Substitutions in a minibinder for citrate lyase acyl carrier protein

The target is the citrate lyase acyl carrier protein from Mesoplasma.

Target sequence: MKITKKAMAGSVESGDILVTLEPSTTDKLDIVLTSTFDKQYHKNILDVAEQQLAALNITSGKVILNDQGALPGAIRARIITAVDRMGDAQ

Starting binder sequence: MPRLSDFSPKEQALIRRLAAQVRQLLGGEDLSRLTSDDLAAVSRHIAAKNKERITNRMLRMVVQELREQ

Predicted structure:
Amino acid sequence: MKITKKAMAGSVESGDILVTLEPSTTDKLDIVLTSTFDKQYHKNILDVAEQQLAALNITSGKVILNDQGALPGAIRARIITAVDRMGDAQ
Amino acid sequence: MPRLSDFSPKEQALIRRLAAQVRQLLGGEDLSRLTSDDLAAVSRHIAAKNKERITNRMLRMVVQELREQ
Repeated sequence: MKITKKAMAGSVESGDILVTLEPSTTDKLDIVLTSTFDKQYHKNILDVAEQQLAALNITSGKVILNDQGALPGAIRARIITAVDRMGDAQ
Repeated sequence: MPRLSDFSPKEQALIRRLAAQVRQLLGGEDLSRLTSDDLAAVSRHIAAKNKERITNRMLRMVVQELREQ
């Protein structure tokens, strides 16, 4: 499935992550992460996000993650919600 | 106001299982931060992953179970 519409979930509050989905002109899935964790932890956040996007069958588009210390459960919930909102929005 | 007892035994088992699977996916996340819409989205995702059809009535009950613990 491609990201076909802009959608968002979450917030930039402490302990949360803001997930933004944007359509892309490429056939690639592009994940952009900004996090309050140091760069050594970026891989852990990206691994969780990639796994969740794969479970949702997302294959292309841009996913922008603004992390303010979110636990893996919050990362997953916000990604799931953003994708769900994309399907509901026309 | 639906109650869990208003559902068939098969439906009750599915509702309880989905609620447990949602809690497992979310880990230690404080569910009070998530809205009913968030919890419904996660529950739909898990039901779809399990290839299970869930009615809106059952979905609302799953969300209610998650809030009540």

Every structure and every effect on binding described here is a computational prediction, not a measurement.

What happens when the starting binder receives p.Arg33Lys and p.His45Arg? The pair gives a predicted loss. In a binder loop, Arg33 lies against target Asp16, whereas Lys33 only grazes target Arg78. On the binder's second helix, His45 hydrogen-bonds to target Gln52 and rests on Ala55, Leu56 and Ile80. Arg45 keeps Leu56 and bonds to the Ala55 backbone, but leaves Gln52 and Ile80. Binder Asp38 also loses its salt bridge to target Arg85. Either substitution could be responsible, and the starting design remains the current lead.

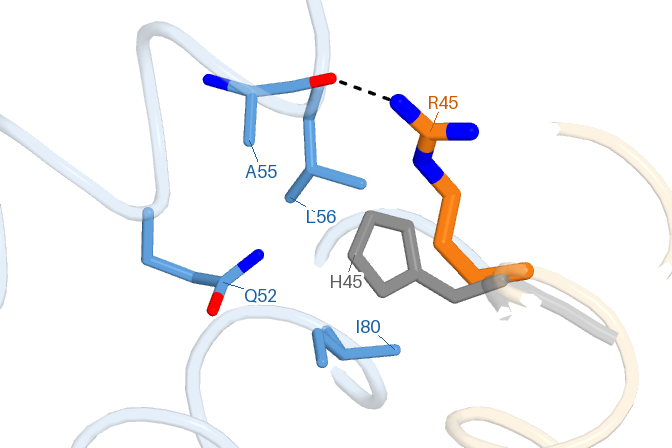
Binder p.His45Arg beside target Gln52, Ala55, Leu56 and Ile80, with the old side chain gray, the new one orange and target residues blue. Throughout, dashed lines are the polar contacts of just the one model drawn; only those that persist from model to model count as bonds in the text.

How does p.Glu29Arg fare? It underperforms badly in silico. Binder Glu29, in a loop, sits against target Ala74, but with arginine there the model cannot place the binder reliably. The target helix bearing Ala74 also carries Arg76 and Arg78, so an added positive charge may be repelled.

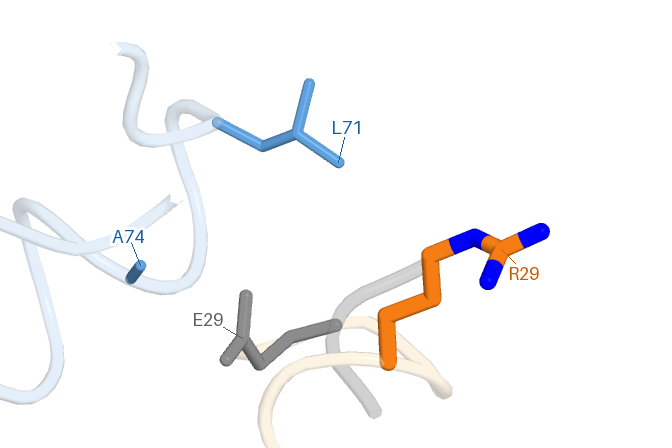
Binder p.Glu29Arg, laid onto the earlier pose, with target Leu71 and Ala74.

What do p.Asp38Ala and p.His45Gly do together? Their predicted effect is strongly negative, and no dependable binding arrangement emerges. Alanine cannot form the salt bridges that Asp38, on the binder's second helix, makes with target Arg78 and Arg85. Glycine removes the ring covering target Ala55, Leu56 and Ile80, and tends to loosen helices. The trial cannot separate these costs.

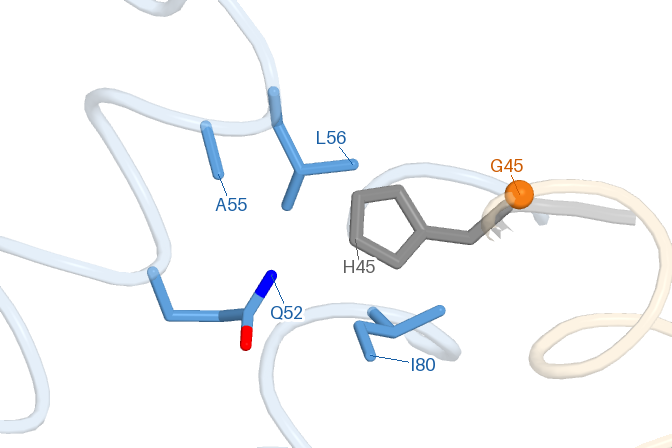
Binder p.His45Gly, overlaid on the earlier pose, with target Gln52, Ala55, Leu56 and Ile80.

What follows from p.Arg44Asn with p.His45Val? The result is a large predicted loss, with the binder's position left uncertain. Binder Arg44 forms a salt bridge with target Asp84, which a short, neutral asparagine cannot reproduce. Valine is hydrophobic but may be too short to cover the patch under His45. Both changes could contribute.

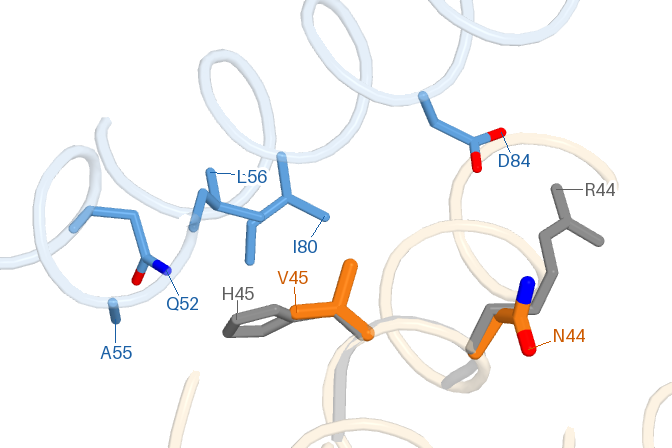
Binder p.His45Val and p.Arg44Asn, laid onto the earlier pose, with target Gln52, Ala55, Leu56, Ile80 and Asp84.

How does the combination of p.His45Asp and p.Gln64Arg compare with the current lead? It underperforms by a wide margin in silico and yields no trustworthy complex. Gln64, on the binder's third helix, has no consistent target contact to lose. Suspicion therefore falls on Asp45, which would put a charge against target Leu56 and Ile80, although neither substitution is tested alone.

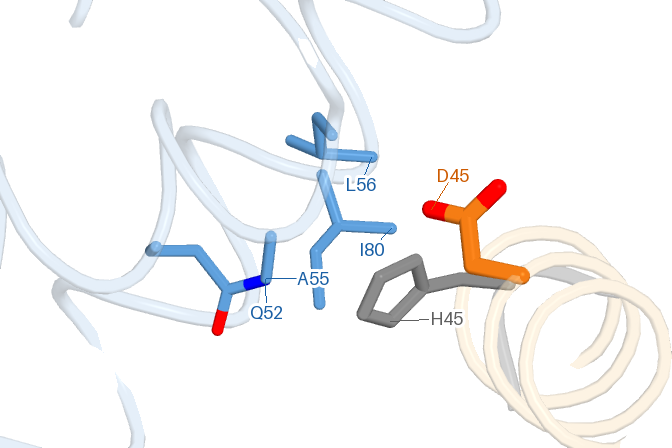
Binder p.His45Asp, superimposed on the earlier pose, with target Gln52, Ala55, Leu56 and Ile80.

What does p.Arg33Gln do by itself? The predicted effect is negative. The binder gives up its contact with target Asp16, and Gln33 merely brushes Gly15, Ala74 and Arg78. As in the trial containing Lys33, the bridge from binder Asp38 to target Arg85 disappears. Since the positively charged lysine also left Asp16, arginine's reach and flat tip may matter beyond its charge.

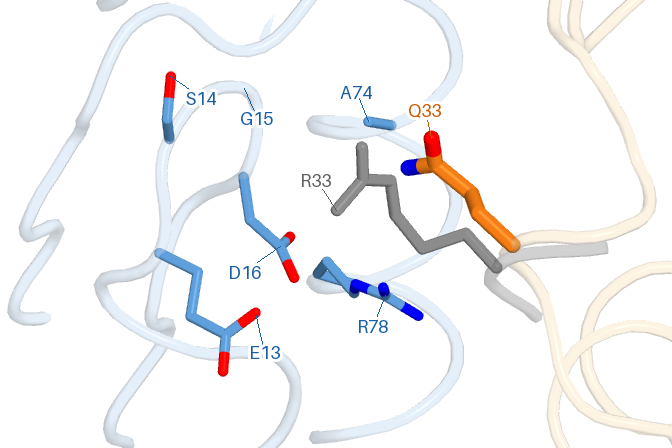
Binder p.Arg33Gln with target Glu13, Ser14, Gly15, Asp16, Ala74 and Arg78.

What is the effect of p.Leu25Gly? It brings a large predicted loss, and the model no longer settles on a complex. Leu25, on the binder's first helix, leans on target Arg76, whose long stem offers a nonpolar surface. Glycine removes that packing and may also destabilize the binder's helix.

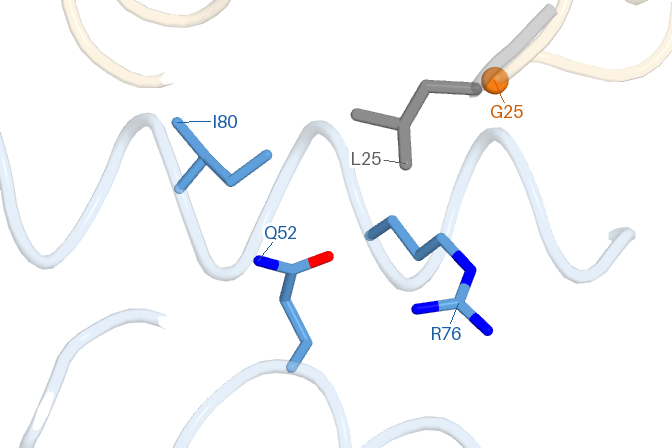
Binder p.Leu25Gly, laid onto the earlier pose, with target Gln52, Arg76 and Ile80.

What happens with p.Glu29Gln and p.Asp37Gln? This variant outperforms the current lead in silico. Binder Gln29 keeps the contact with target Ala74, adds Gly73 and hydrogen-bonds to the Ala74 backbone. On the second helix, Asp37 had no stable partner, whereas Gln37 hydrogen-bonds to target Arg85, which loses its bridge to binder Asp38. Neutral amides can both donate and accept hydrogen bonds, which may suit these sites better than acids. Neither earns the credit alone, and both are carried forward in the new lead.

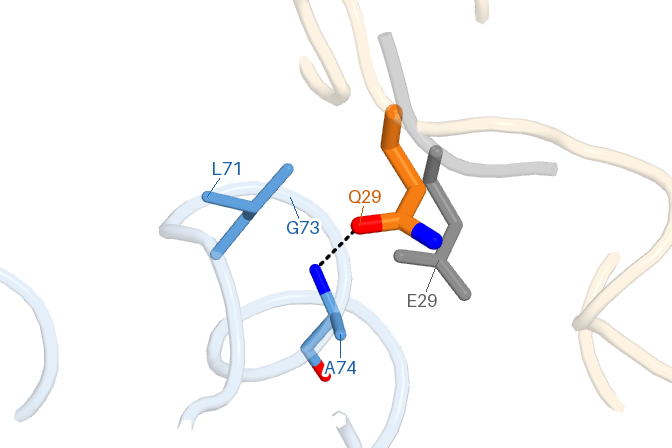
Binder p.Glu29Gln with target Leu71, Gly73 and Ala74.

How does this lead respond to p.Arg44Asn alone? The predicted effect is strongly negative, with no reliable placement of the binder. Previously paired with a change at position 45, this substitution is now enough by itself. The likeliest reason is the loss of the salt bridge from binder Arg44 to target Asp84.

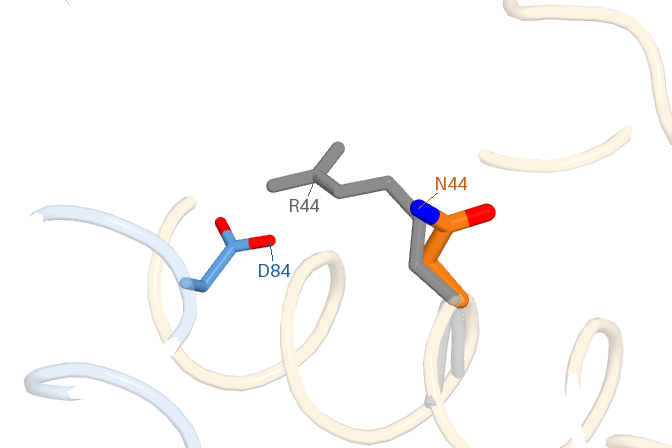
Binder p.Arg44Asn, overlaid on the earlier pose, with target Asp84.

What comes of p.Leu34Trp? It underperforms severely in silico, leaving the complex poorly defined. Leu34, in a binder loop, rests on target Ala77. The much larger tryptophan may not fit as this particular lead sits on the target, though there are no dependable new contacts to check.

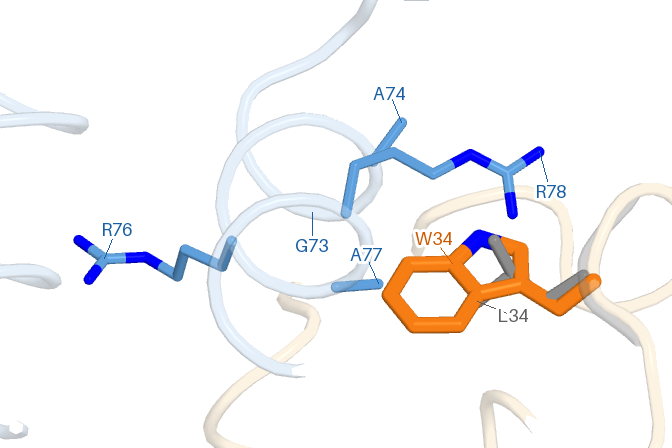
Binder p.Leu34Trp, laid onto the earlier pose, with target Gly73, Ala74, Arg76, Ala77 and Arg78.

How do p.Val42Ile and p.Arg44Tyr fare together? They give a large predicted loss and no credible binding mode. Val42, on the binder's second helix, fits against target Ala77 and Ile80, where an extra carbon could cause crowding. Tyrosine, like asparagine, lacks the charge to pair with target Asp84. That might explain the whole result, so isoleucine's own effect remains unknown.

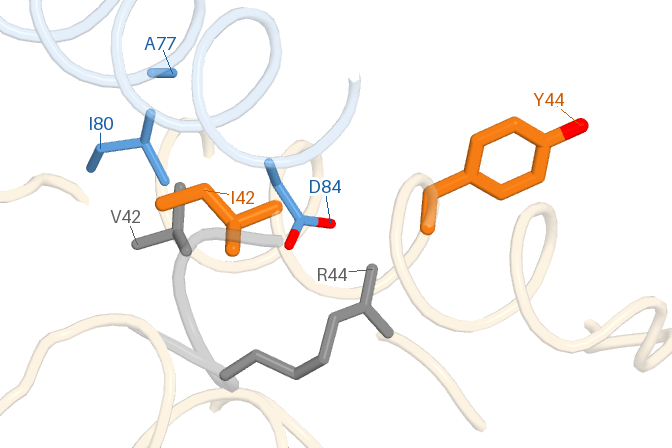
Binder p.Val42Ile and p.Arg44Tyr with target Ala77, Ile80 and Asp84.

What about p.Leu34Asp with p.His45Lys? The predicted effect is heavily negative, and the binder finds no well-supported position. Both substitutions put a charge on largely nonpolar target surface, Asp34 at Ala77 and Lys45 at Ala55, Leu56 and Ile80. Shedding water from a charged group is costly without an opposite charge to meet it, so either could be at fault.

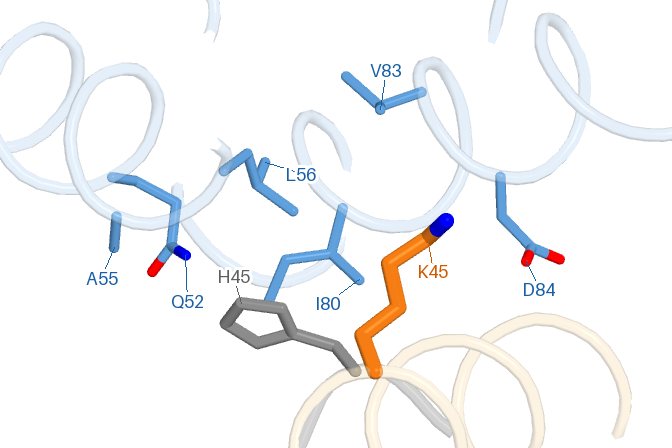
Binder p.His45Lys, superimposed on the earlier pose, with target Gln52, Ala55, Leu56, Ile80, Val83 and Asp84.

What does p.Gln37Lys do? It produces a large predicted loss. Binder residue 37 trades its hydrogen bond to target Arg85 for a salt bridge to Asp88, and binder Arg33 gains a backbone hydrogen bond with target Arg78. These contacts look favorable and do not explain the outcome, although repulsion between lysine and Arg85 is possible.

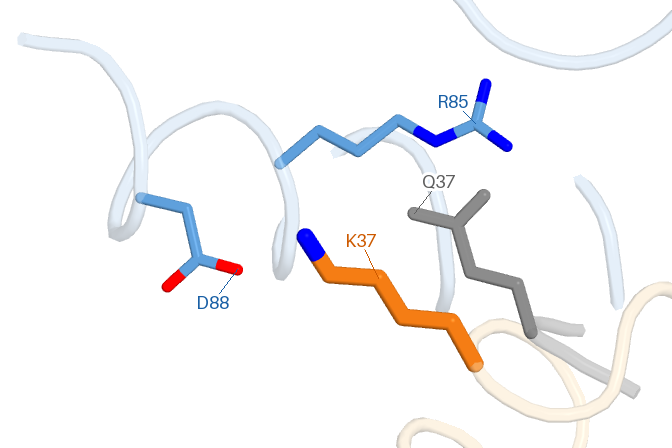
Binder p.Gln37Lys with target Arg85 and Asp88.

What is the outcome of p.Gly27Glu with p.His45Phe? The pair gives a predicted gain. Binder loop position 27 has no lasting target contact before or after. Phe45 gives up the hydrogen bond to target Gln52 but still covers Ala55, Leu56 and Ile80. Binder Ala41 now reaches target Ile80, while binder Leu26 leaves Ala77. A nonpolar ring of roughly histidine's size plausibly suits this patch better, though Glu27 could help indirectly. Both substitutions join the current lead.

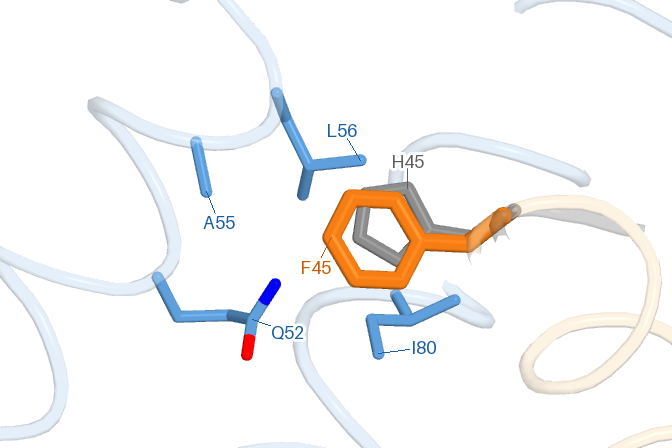
Binder p.His45Phe with target Gln52, Ala55, Leu56 and Ile80.

How does the new lead take p.Thr35Arg and p.Phe45Ile? The variant greatly underperforms in silico, and its placement is unreliable. Thr35, in a binder loop, only skims target Arg78, so arginine there would bring like charges together. Isoleucine remains hydrophobic but lacks the flat face that Phe45 lays on target Ala55, Leu56 and Ile80. Either explanation is plausible.

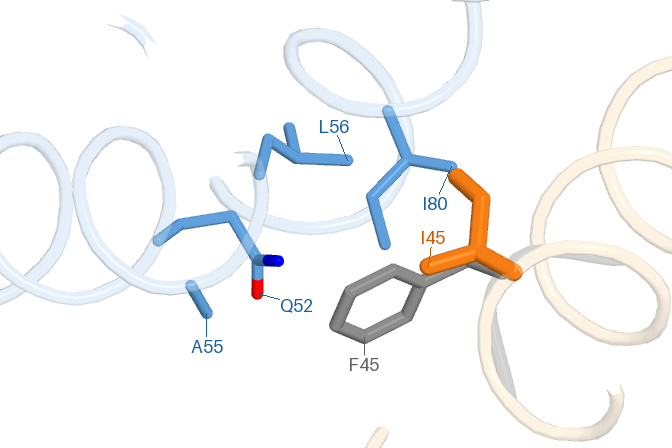
Binder p.Phe45Ile, laid onto the earlier pose, with target Gln52, Ala55, Leu56 and Ile80.

What happens when p.Leu34Trp is tried on the lead containing Glu27 and Phe45? This time the predicted effect is positive. Trp34 keeps leucine's contact with target Ala77 and extends to Arg78, an arginine being a good partner for an aromatic ring. The binder also shifts. Its Leu25 moves from target Arg76 to Gly73, which its Leu26 and Gln29 leave. Binder Gln29 gains a hydrogen bond to the target's Gly15 backbone, and binder Gln37 gains one to Asp84. The reversal suggests that Glu27, Phe45 or both let the binder accommodate the larger ring. Trp34 is carried forward.

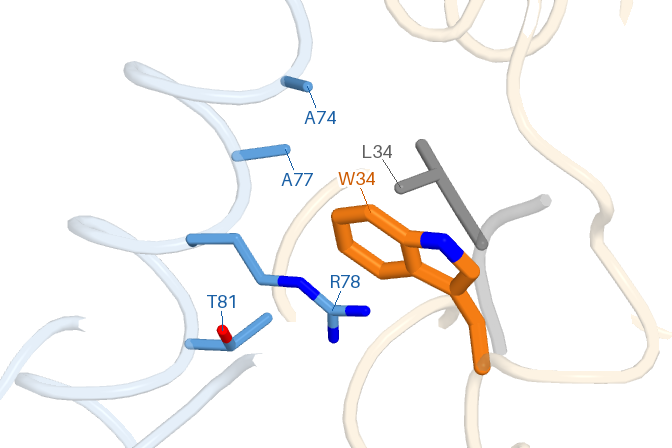
Binder p.Leu34Trp with target Ala74, Ala77, Arg78 and Thr81.

What do p.Ala41His and p.Phe45Trp do to this lead? They cause a large predicted loss. Binder His41 touches target Asp84 as alanine did, but Asp84 loses both its hydrogen bond to binder Gln37 and its salt bridge to binder Arg44. Trp45 keeps target Gln52 and Ile80, which Phe45 also touches in this lead, but leaves Ala55 and Leu56. Extra bulk at either position may push the binder's second helix out of place.

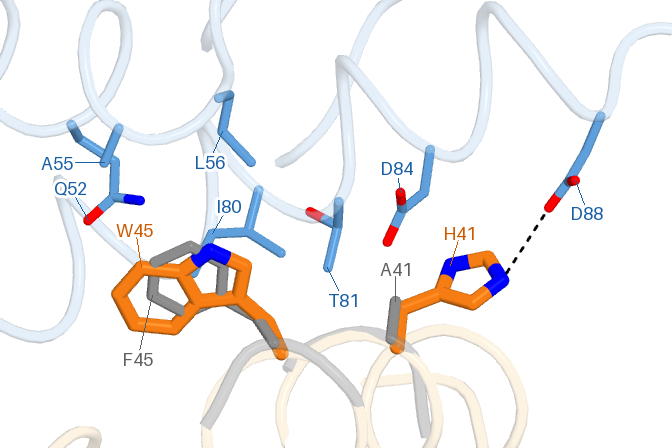
Binder p.Phe45Trp and p.Ala41His with target Gln52, Ala55, Leu56, Ile80, Thr81, Asp84 and Asp88.

How do p.Leu25Ile and p.Gln37Leu compare with the current lead? They underperform markedly in silico. Binder Ile25 preserves the contact with target Gly73. Leu37 cannot make the hydrogen bonds that Gln37 now forms with target Asp84 and Asp88, and it finds no regular partner. This points toward position 37, although a cost from isoleucine cannot be excluded.

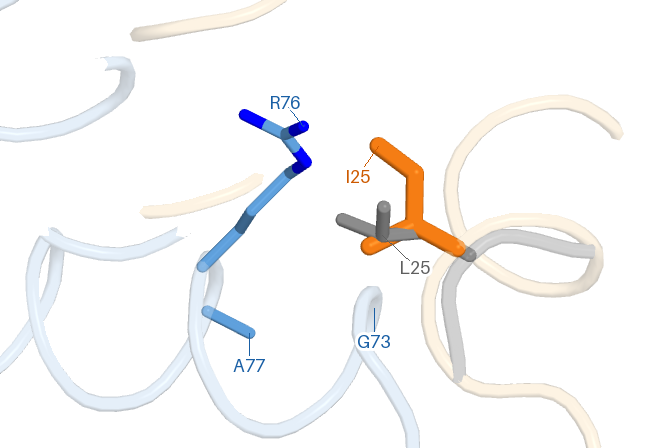
Binder p.Leu25Ile with target Gly73, Arg76 and Ala77.

The best design overall carries p.Gly27Glu, p.Glu29Gln, p.Leu34Trp, p.Asp37Gln and p.His45Phe. It far outperforms the starting binder in silico, and its interface is predicted with confidence.

Final binder sequence: MPRLSDFSPKEQALIRRLAAQVRQLLEGQDLSRWTSQDLAAVSRFIAAKNKERITNRMLRMVVQELREQ

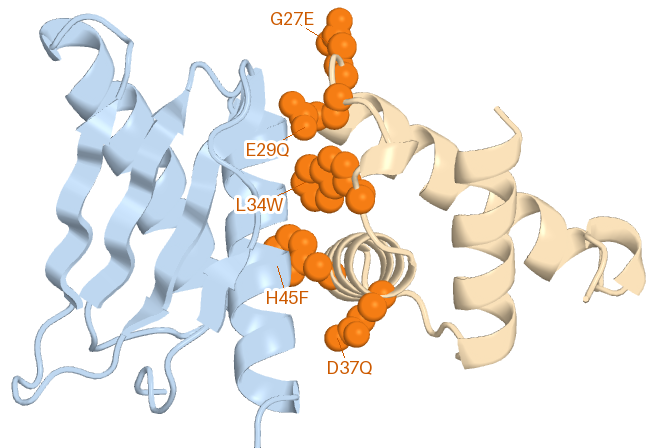
The whole final complex, with the target pale blue, the binder pale orange and side chains that differ from the start as orange spheres.

The predictions favor a binder that lays nonpolar side chains along the target helix around Ala77 and Ile80 and meets its charged residues with polar partners. At binder position 45, a medium-sized ring, best of all phenylalanine, covers target Gln52, Ala55, Leu56 and Ile80. Leu25 rests on target Gly73 and Val42 on Ala77. Trp34 spans target Ala77 and Arg78, but is favored only once Glu27 and Phe45 are present.

On the polar side, the predictions favor Arg44 paired with target Asp84, with a small Ala41 alongside, and Asp38 against target Thr81 and Arg85. Neutral glutamines suit position 29, by target Gly15 and Ala74, and position 37, by target Asp84 and Asp88. Arginine is preferred to glutamine at position 33.

The clearest things to avoid, each predicted from a single substitution, are glycine at binder position 25, arginine at 29, lysine at 37 and asparagine in place of Arg44. Paired substitutions argue more tentatively against charged, small, branched or oversized residues at 45, an acid at 34, arginine at 35, leucine at 37, alanine at 38 and added bulk at 41.